Interviewer: The target is a pyridoxal phosphate biosynthetic protein from Rhodobacterales.

Target sequence: MTPIQMLRPAALAACLALPLPLAAQSVGECDWRARADAIPEPWEAHTMTFANGEVRIALLDTIEPAMVPFHLLVLAPPYDLVGGRTCRVVSWEGTRGFYGLSLEGVTAEYDPAVGLRLQLPAAVPDADGRETPMWLSVTINQATGQVGAALTPDY

Starting minibinder: GIITVERPGVRVELDVSRNAGININIQPPPDSDLSVRIRPLERKDNVIRFEVRITDADGNARLFEYTYRYEDGEFKLVEERELPPDDDQ

A model of the two together, with the target as the first chain:
């Protein structure tokens, strides 16, 4: 006879509180934001290509909302069944764009673990509506079509 | 015009045109663990200057600066320098 069942401390489920990610910057499929007439003129200054033209980016200016109208277009492999490239739009929050975004500071890195990584000067508004400089990081996996984005402060 | 930079295990091509953006093609060997970063520094008139950083799997980086000038229908190397890597790397 064993007197059991006195008390058991609950097992500690120190399950992972993953530090949750900041919400990644919003990456969505191309929609109304990705119109050809949203690319500012001259187009040559607002587009770039990588990987022998297989990857293309373009600045998008949707005009509205006027404080945050800028987005980034990304076209990259893989191609769909009718030959269309993966098409993504990078925005700041939901479909709200950036306060500023420029291709004039772009760095490009091929990292075997990640694929293509781009870094661009960007800006978001602070609580007072003033510009806060940032770096937009964009990762592009050309094998899967996965596009990721994150912001970090610019000193 | 095309600029080609070759280092052991790394080939970088920049296709630079007057009216188009820059096409960057990085072609390490298939079994290479090298990371390669390209950063444009200057594009003015007929001159382009850029950095190439090559980082191995252990995180050791080498940094190079290239200056090319467009002359006689092609880009010609004006200067190549190896620099100390960035402090945050």
């Amino acid at each position: 006879m064993t007197p059991i069942q006195m008390l058991r401390p609950a097992a500690l489920a120190a399950c992972l509180a993953l530090p949750l990610p900041l919400a990644a910057q919003s990456v969505g499929e191309c929609d109304w934001r990705a119109r050809a007439d949203a690319i500012p003129e001259p187009w040559e200054a607002h587009t770039m290509t990588f990987a022998n033209g297989e990857v293309r980016i373009a600045l998008l200016d949707t005009i509205e909302p006027a404080m945050v109208p800028f987005h980034l277009l990304v076209l990259a492999p893989p191609y769909d069944l009718v030959g269309g490239r993966t098409c993504r739009v990078v925005s700041w929050e939901g479909t709200r764009g950036f306060y500023g975004l420029s291709l004039e500071g772009v760095t490009a890195e091929y990292d075997p673990a990640v694929g293509l990584r781009l870094q661009l000067p960007a800006a978001v508004p602070d609580a007072d509506g003033r510009e806060t400089p940032m770096w937009l990081s964009v990762t592009i996996n050309q094998a899967t079509g996965q596009v990721g984005a994150a912001l970090t402060p610019d000193y | 015009g095309i600029i080609t930079v070759e280092r052991p295990g790394v080939r970088v091509e920049l296709d630079v045109s007057r009216n188009a953006g820059i096409n960057i093609n990085i072609q390490p060997p298939p079994d290479s663990d090298l990371s390669v970063r390209i950063r444009p520094l200057e594009r003015k008139d007929n001159v382009i200057r850029f950095e190439v950083r090559i980082t191995d799997a252990d995180g050791n980086a080498r940094l190079f600066e290239y200056t090319y000038r467009y002359e006689d229908g092609e880009f010609k190397l004006v200067e190549e320098r190896e620099l100390p890597p960035d402090d945050d790397q």

All structures and binding outcomes here are computational predictions, and none has been measured.

How does a design with N23H, I24K, Q27T and R37I fare?

Designer: Computed binding goes down, and no reliable complex emerges. In the starting binder, Ile24 forms backbone hydrogen bonds with target Thr49 and Ala51 and rests against Phe50. A charged lysine may suit that greasy spot poorly, though any of the mutations could be responsible.

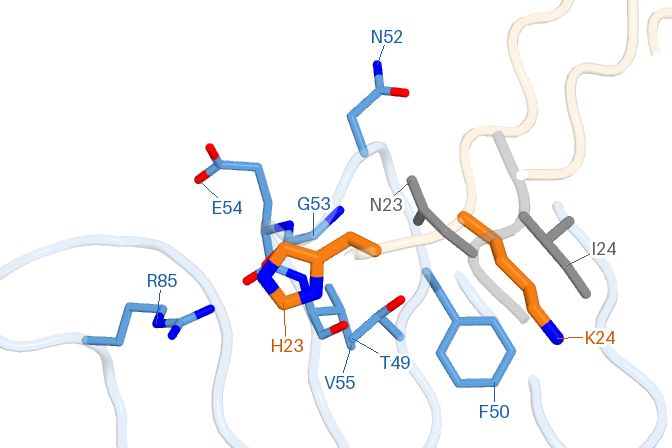
I24K and N23H are overlaid on the earlier pose near target Thr49, Phe50 and Asn52, with old side chains gray, new ones orange and target residues blue. Throughout, dashed lines are the polar contacts of just the one model drawn; some don't hold up in repeat predictions, and the text doesn't count them.

Interviewer: What about N25W, I26W, R37M and R39Q?

Designer: That design comes out behind in the prediction, with its placement uncertain. Binder Asn25 and Ile26 lie against target Asn52 and Tyr110, where tryptophans may be too bulky.

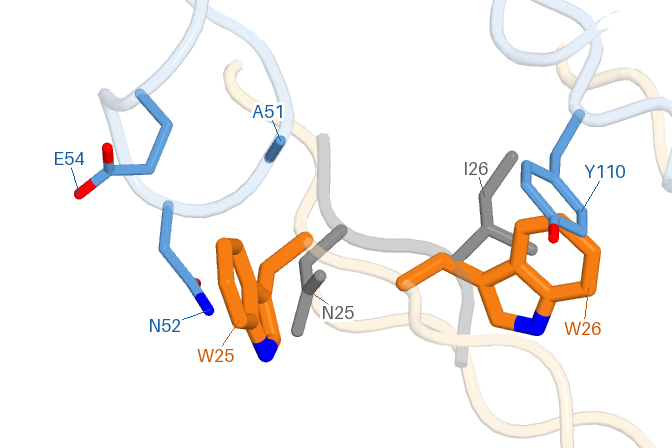
I26W and N25W are overlaid on the earlier pose near target Asn52 and Tyr110.

Interviewer: And L34E, R37N and P40I?

Designer: Computed binding drops, again without a dependable pose. Replacing binder Arg37 removes a positive side chain beside the target's acidic Glu109, which may contribute.

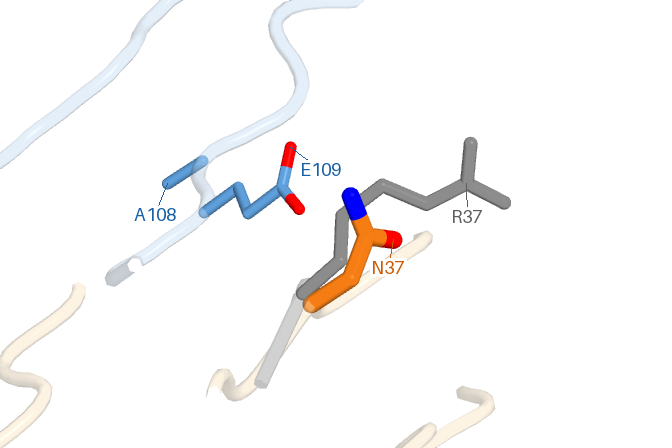
R37N is shown with target Ala108 and Glu109.

Interviewer: What happens with I26H and I38V?

Designer: Computed binding goes up sharply, and this becomes the parent sequence. Binder His26 still meets target Tyr110, and Val38 keeps the backbone bond to Ala108. The change lies elsewhere: the binder strand shifts, so Ala20 pairs with target Thr49 in place of Ile24, while Ile22 settles against Phe50 and Ala108. The contacts don't reveal which mutation causes this.

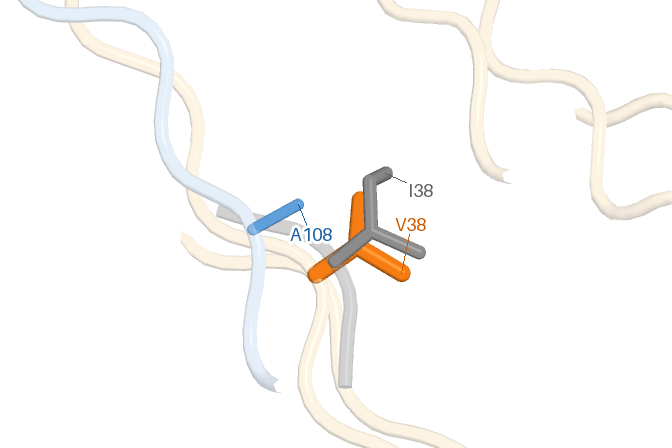
I38V is shown beside target Ala108.

Interviewer: What do N23D, H26I and P40I do?

Designer: They come out behind in the prediction. Binder Asp23 adds hydrogen bonds to target Thr49 and the Gly53 backbone, and Ile24 pairs with Thr49 again. However, the binder's new Ala20 and Ile22 contacts disappear, and Ile40 gives up proline's fit against target Gly105 and Val106, which may outweigh the gains.

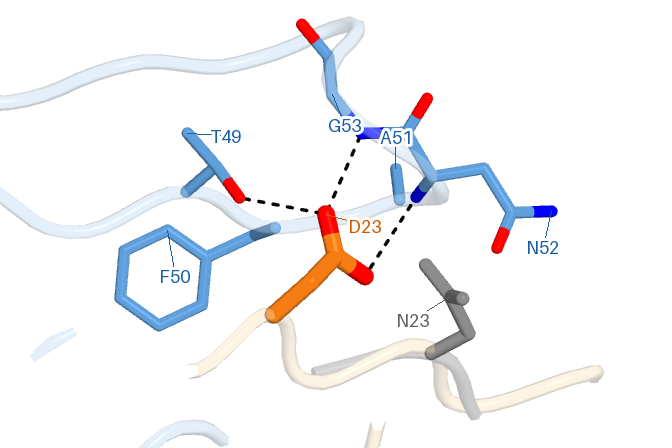
N23D is shown near target Thr49, Asn52 and Gly53, with the old binder overlaid on the new pose.

Interviewer: How about E13L, R18E, I24F and R39L?

Designer: Computed binding falls steeply, leaving no trustworthy pose. Binder Arg18 forms a salt bridge with target Glu44 in the parent sequence, so glutamate there could turn attraction into repulsion. Phenylalanine at binder position 24 may also crowd target Ala108 through Tyr110.

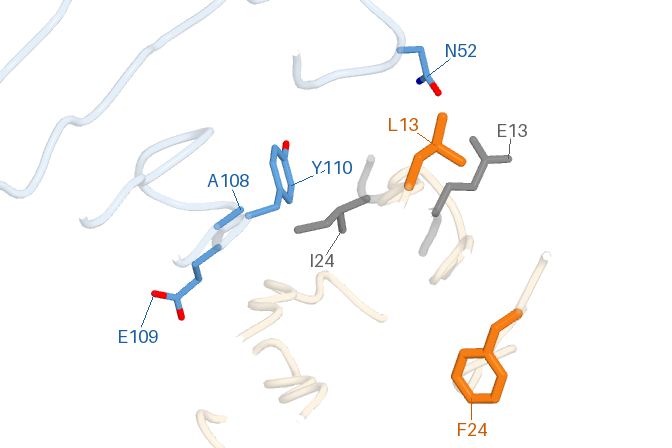
I24F and E13L are overlaid on the earlier pose near target Asn52, Ala108 and Tyr110.

Interviewer: And V10A, G21F, N23D and H26I?

Designer: This design comes out ahead in the prediction and is the new parent sequence. Binder Asp23 hydrogen-bonds to target Thr49 and the backbone of Phe50, Asn52 and Gly53, a job that suits a short carboxylate. The restored Ile26 spreads across target Ala108, Glu109 and Tyr110, where histidine rested only on Tyr110.

N23D and H26I also appeared alongside P40I, so the differing outcome presumably involves keeping Pro40 or adding V10A and G21F. Binder Ala10 makes no lasting target contact, and Phe21 only grazes target Met48.

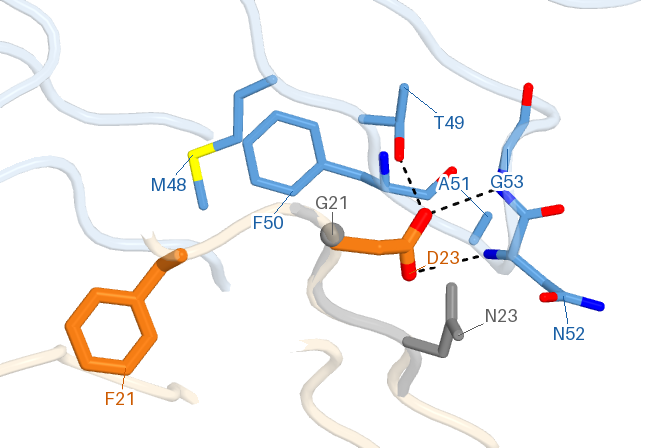
N23D and G21F are shown along target Met48 through Gly53, with the old binder overlaid on the new pose.

Interviewer: Where do F21V, I22H, I24F and S32W land?

Designer: Far behind in the prediction. Binder positions 22 and 24 lose their backbone pairing with target Thr49, and Asp23 loses its bonds to Thr49, Phe50 and Gly53. Binder Trp32 gains contact with target Tyr110 through Pro112, but that apparently cannot replace the strand pairing.

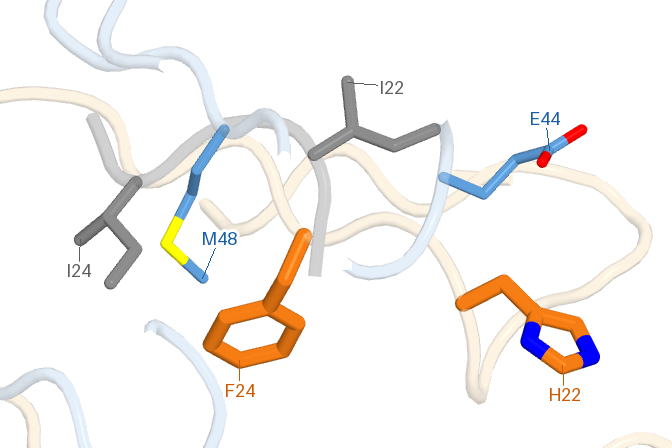
I24F and I22H are shown near target Glu44 and Met48, with the old binder overlaid on the new pose.

Interviewer: What about D23E, I26Q, P28L and R37E?

Designer: Computed binding goes down a long way, and the pose is unresolved. Glutamate may be too long for binder Asp23's hydrogen bonds, glutamine makes position 26 polar, and Glu37 could repel target Glu109.

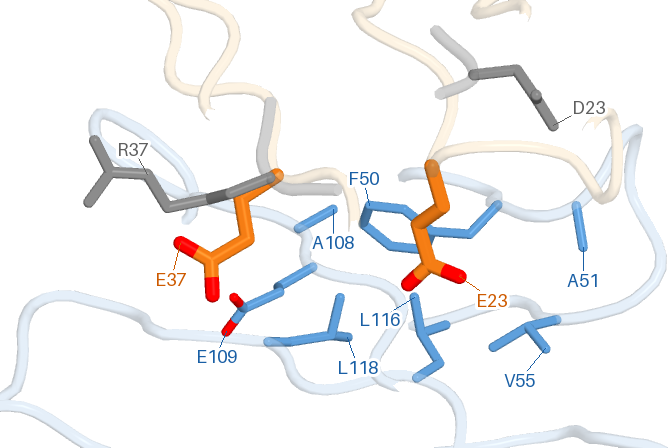
D23E and R37E are overlaid on the earlier pose near target Phe50, Ala51 and Glu109.

Interviewer: And S17K, I26F and V38P?

Designer: The design comes out well behind in the prediction, with no convincing complex. Binder Val38 pairs with target Ala108 through its backbone, and proline, lacking an amide hydrogen, could disrupt that. Phenylalanine may also overfill binder position 26.

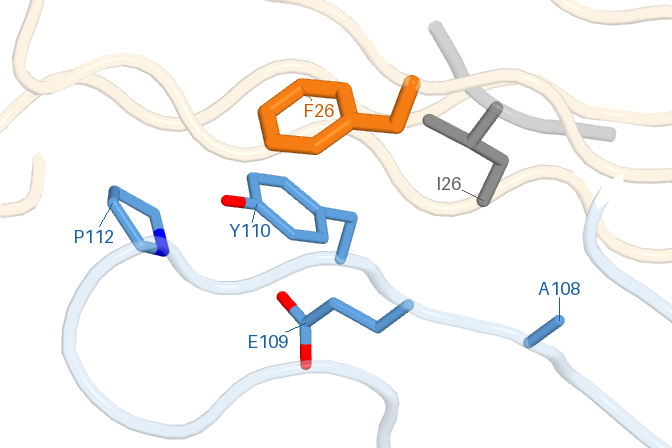
I26F is overlaid on the earlier pose near target Ala108, Glu109 and Tyr110.

Interviewer: How do A20G, P28I and S35V compare?

Designer: Computed binding goes up, so all are carried into the parent sequence. Binder Ile28 reaches target Pro112 as well as Tyr110, and Val35 lies against Glu109 and Asp111, which serine only brushed. Binder Gly20 draws back from target Glu44, while Phe21 now rests on Trp43 and Glu44. Broader nonpolar packing plausibly helps, though no mutation is isolated.

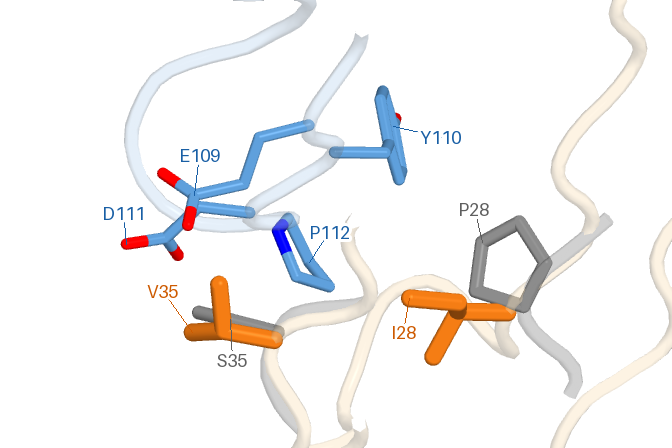
S35V and P28I are shown along target Glu109 through Pro112.

Interviewer: What follows from F21V, I22L and S32R?

Designer: A drop in computed binding. Binder Leu22 keeps isoleucine's contacts, and Arg32 remains peripheral. Val21 still meets target Glu44 but no longer Trp43, which suggests the aromatic ring's reach matters.

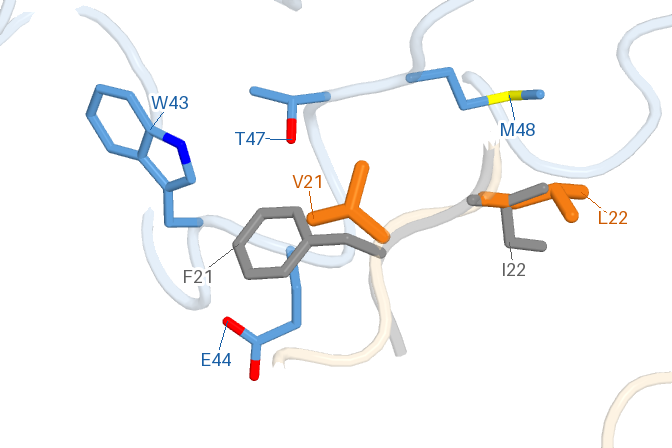
F21V and I22L are shown near target Trp43, Glu44 and Met48.

Interviewer: And P30N with R37H?

Designer: The pair comes out behind in the prediction. Binder His37 keeps target Thr107 but loses Glu109, and the salt bridge from binder Arg53 to Glu109 goes too. Position 30 hardly contacts the target either way, so weaker engagement of Glu109 is a possible cause.

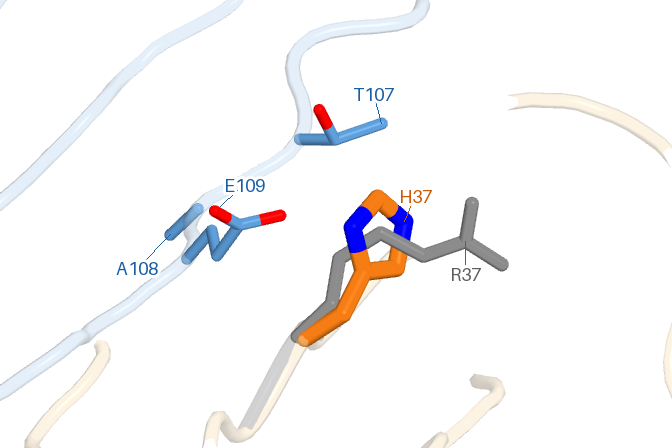
R37H is shown near target Thr107 and Glu109.

Interviewer: What about D33T and L34N?

Designer: Computed binding is essentially unchanged, and the parent sequence stays. Both binder loop residues only skim the target around Pro112, which probably explains the tolerance.

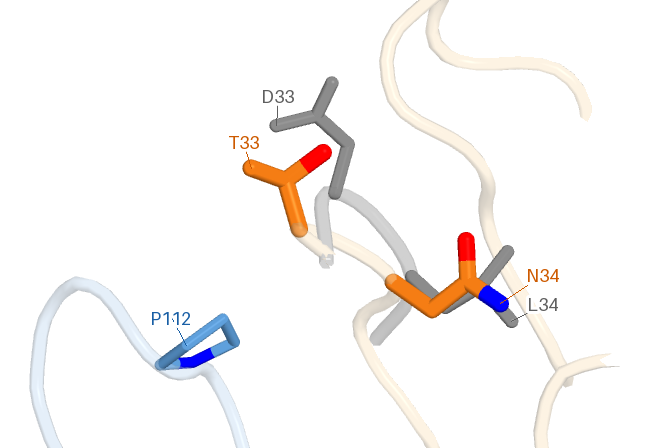
L34N and D33T are shown near target Pro112.

Interviewer: And E6D with R39H?

Designer: They come out about level in the prediction and aren't kept. Binder position 6 has no stable target contact, and His39 rests on target Thr107 as arginine does. The binder's Arg53 salt bridge disappears here too, so that loss alone seems not to explain the previous drop with R37H.

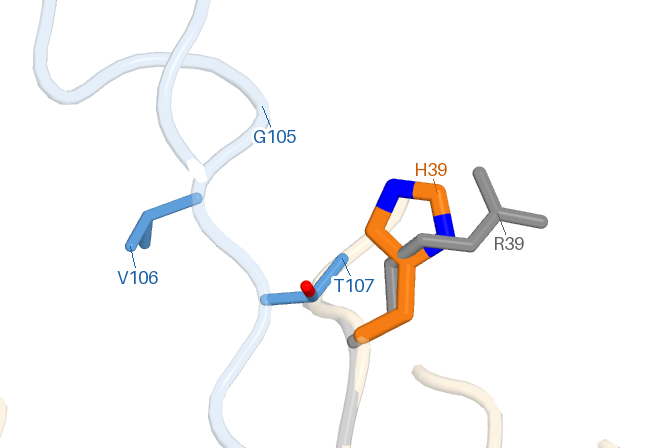
R39H is shown near target Val106 and Thr107.

Interviewer: How do D23H, I24N, I28L and L34G fare?

Designer: Computed binding goes down heavily. Binder His23 loses aspartate's hydrogen bonds, Asn24 loses the backbone pairing and the packing on target Met48 and Ala108, and Phe21 leaves Trp43. Binder Leu28 also misses target Pro112. The central strand appears to have lost its anchoring.

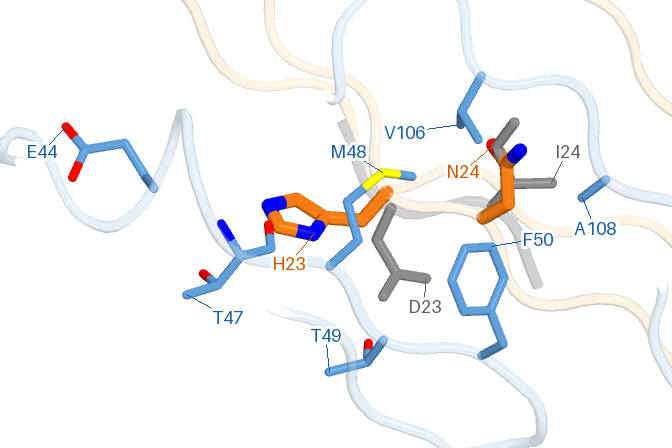
D23H and I24N are shown near target Met48, Thr49 and Phe50, with the old binder overlaid on the new pose.

Interviewer: And F21S, I22L, I28K and P40L?

Designer: That design comes out far behind in the prediction. Binder Ser21 loses target Trp43, Lys28 loses Pro112, and Ile24 slips off Ala108. Binder Leu40 gains a backbone bond to target Val106, apparently too little to offset the lost packing.

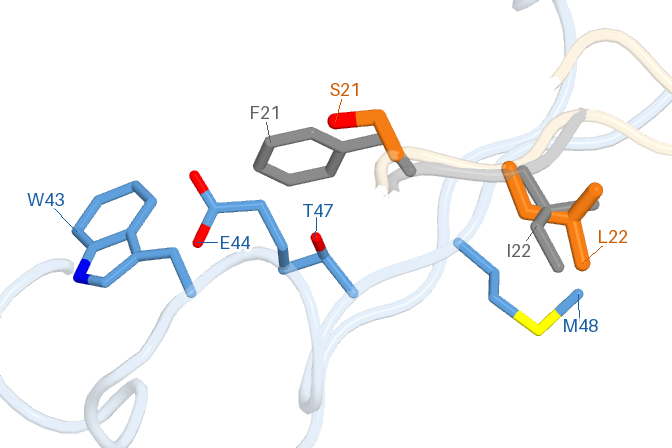
I22L and F21S are shown near target Trp43, Glu44 and Met48.

Interviewer: Which design is best overall?

Designer: The parent sequence carrying V10A, A20G, G21F, N23D, P28I, S35V and I38V, with Ile26 restored. It comes out far ahead of the start in the prediction, with a confidently modelled interface.

Final sequence: GIITVERPGARVELDVSRNGFIDINIQIPPDSDLVVRVRPLERKDNVIRFEVRITDADGNARLFEYTYRYEDGEFKLVEERELPPDDDQ

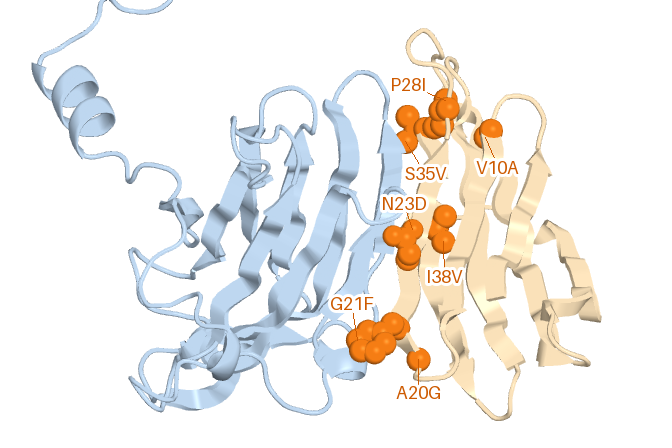
The final complex shows the target in pale blue, the binder in pale orange and side chains differing from the start as orange spheres.

Interviewer: What does this target want from a binder?

Designer: The predictions favor backbone pairing along its exposed strands: binder Ile22 and Ile24 with target Thr49 and Ala51, and binder Val36 and Val38 with target Tyr110 and Ala108.

For side chains, they favor an aromatic at binder position 21 against target Trp43, and aspartate at 23 for the turn around target Asn52. Branched nonpolar residues suit binder positions 24, 26, 28 and 35, covering target Met48, Phe50 and Ala108 through Pro112, although histidine is tolerated at 26. Arginine suits binder position 37, beside target Glu109, while 6, 33, 34 and 39 show some freedom.

The predictions argue against shrinking binder position 21, replacing Asp23 or Arg37, putting polar residues at 24, placing phenylalanine or tryptophan at 24 or 26, and putting proline at 38. These lessons are inferences, since every design combines mutations.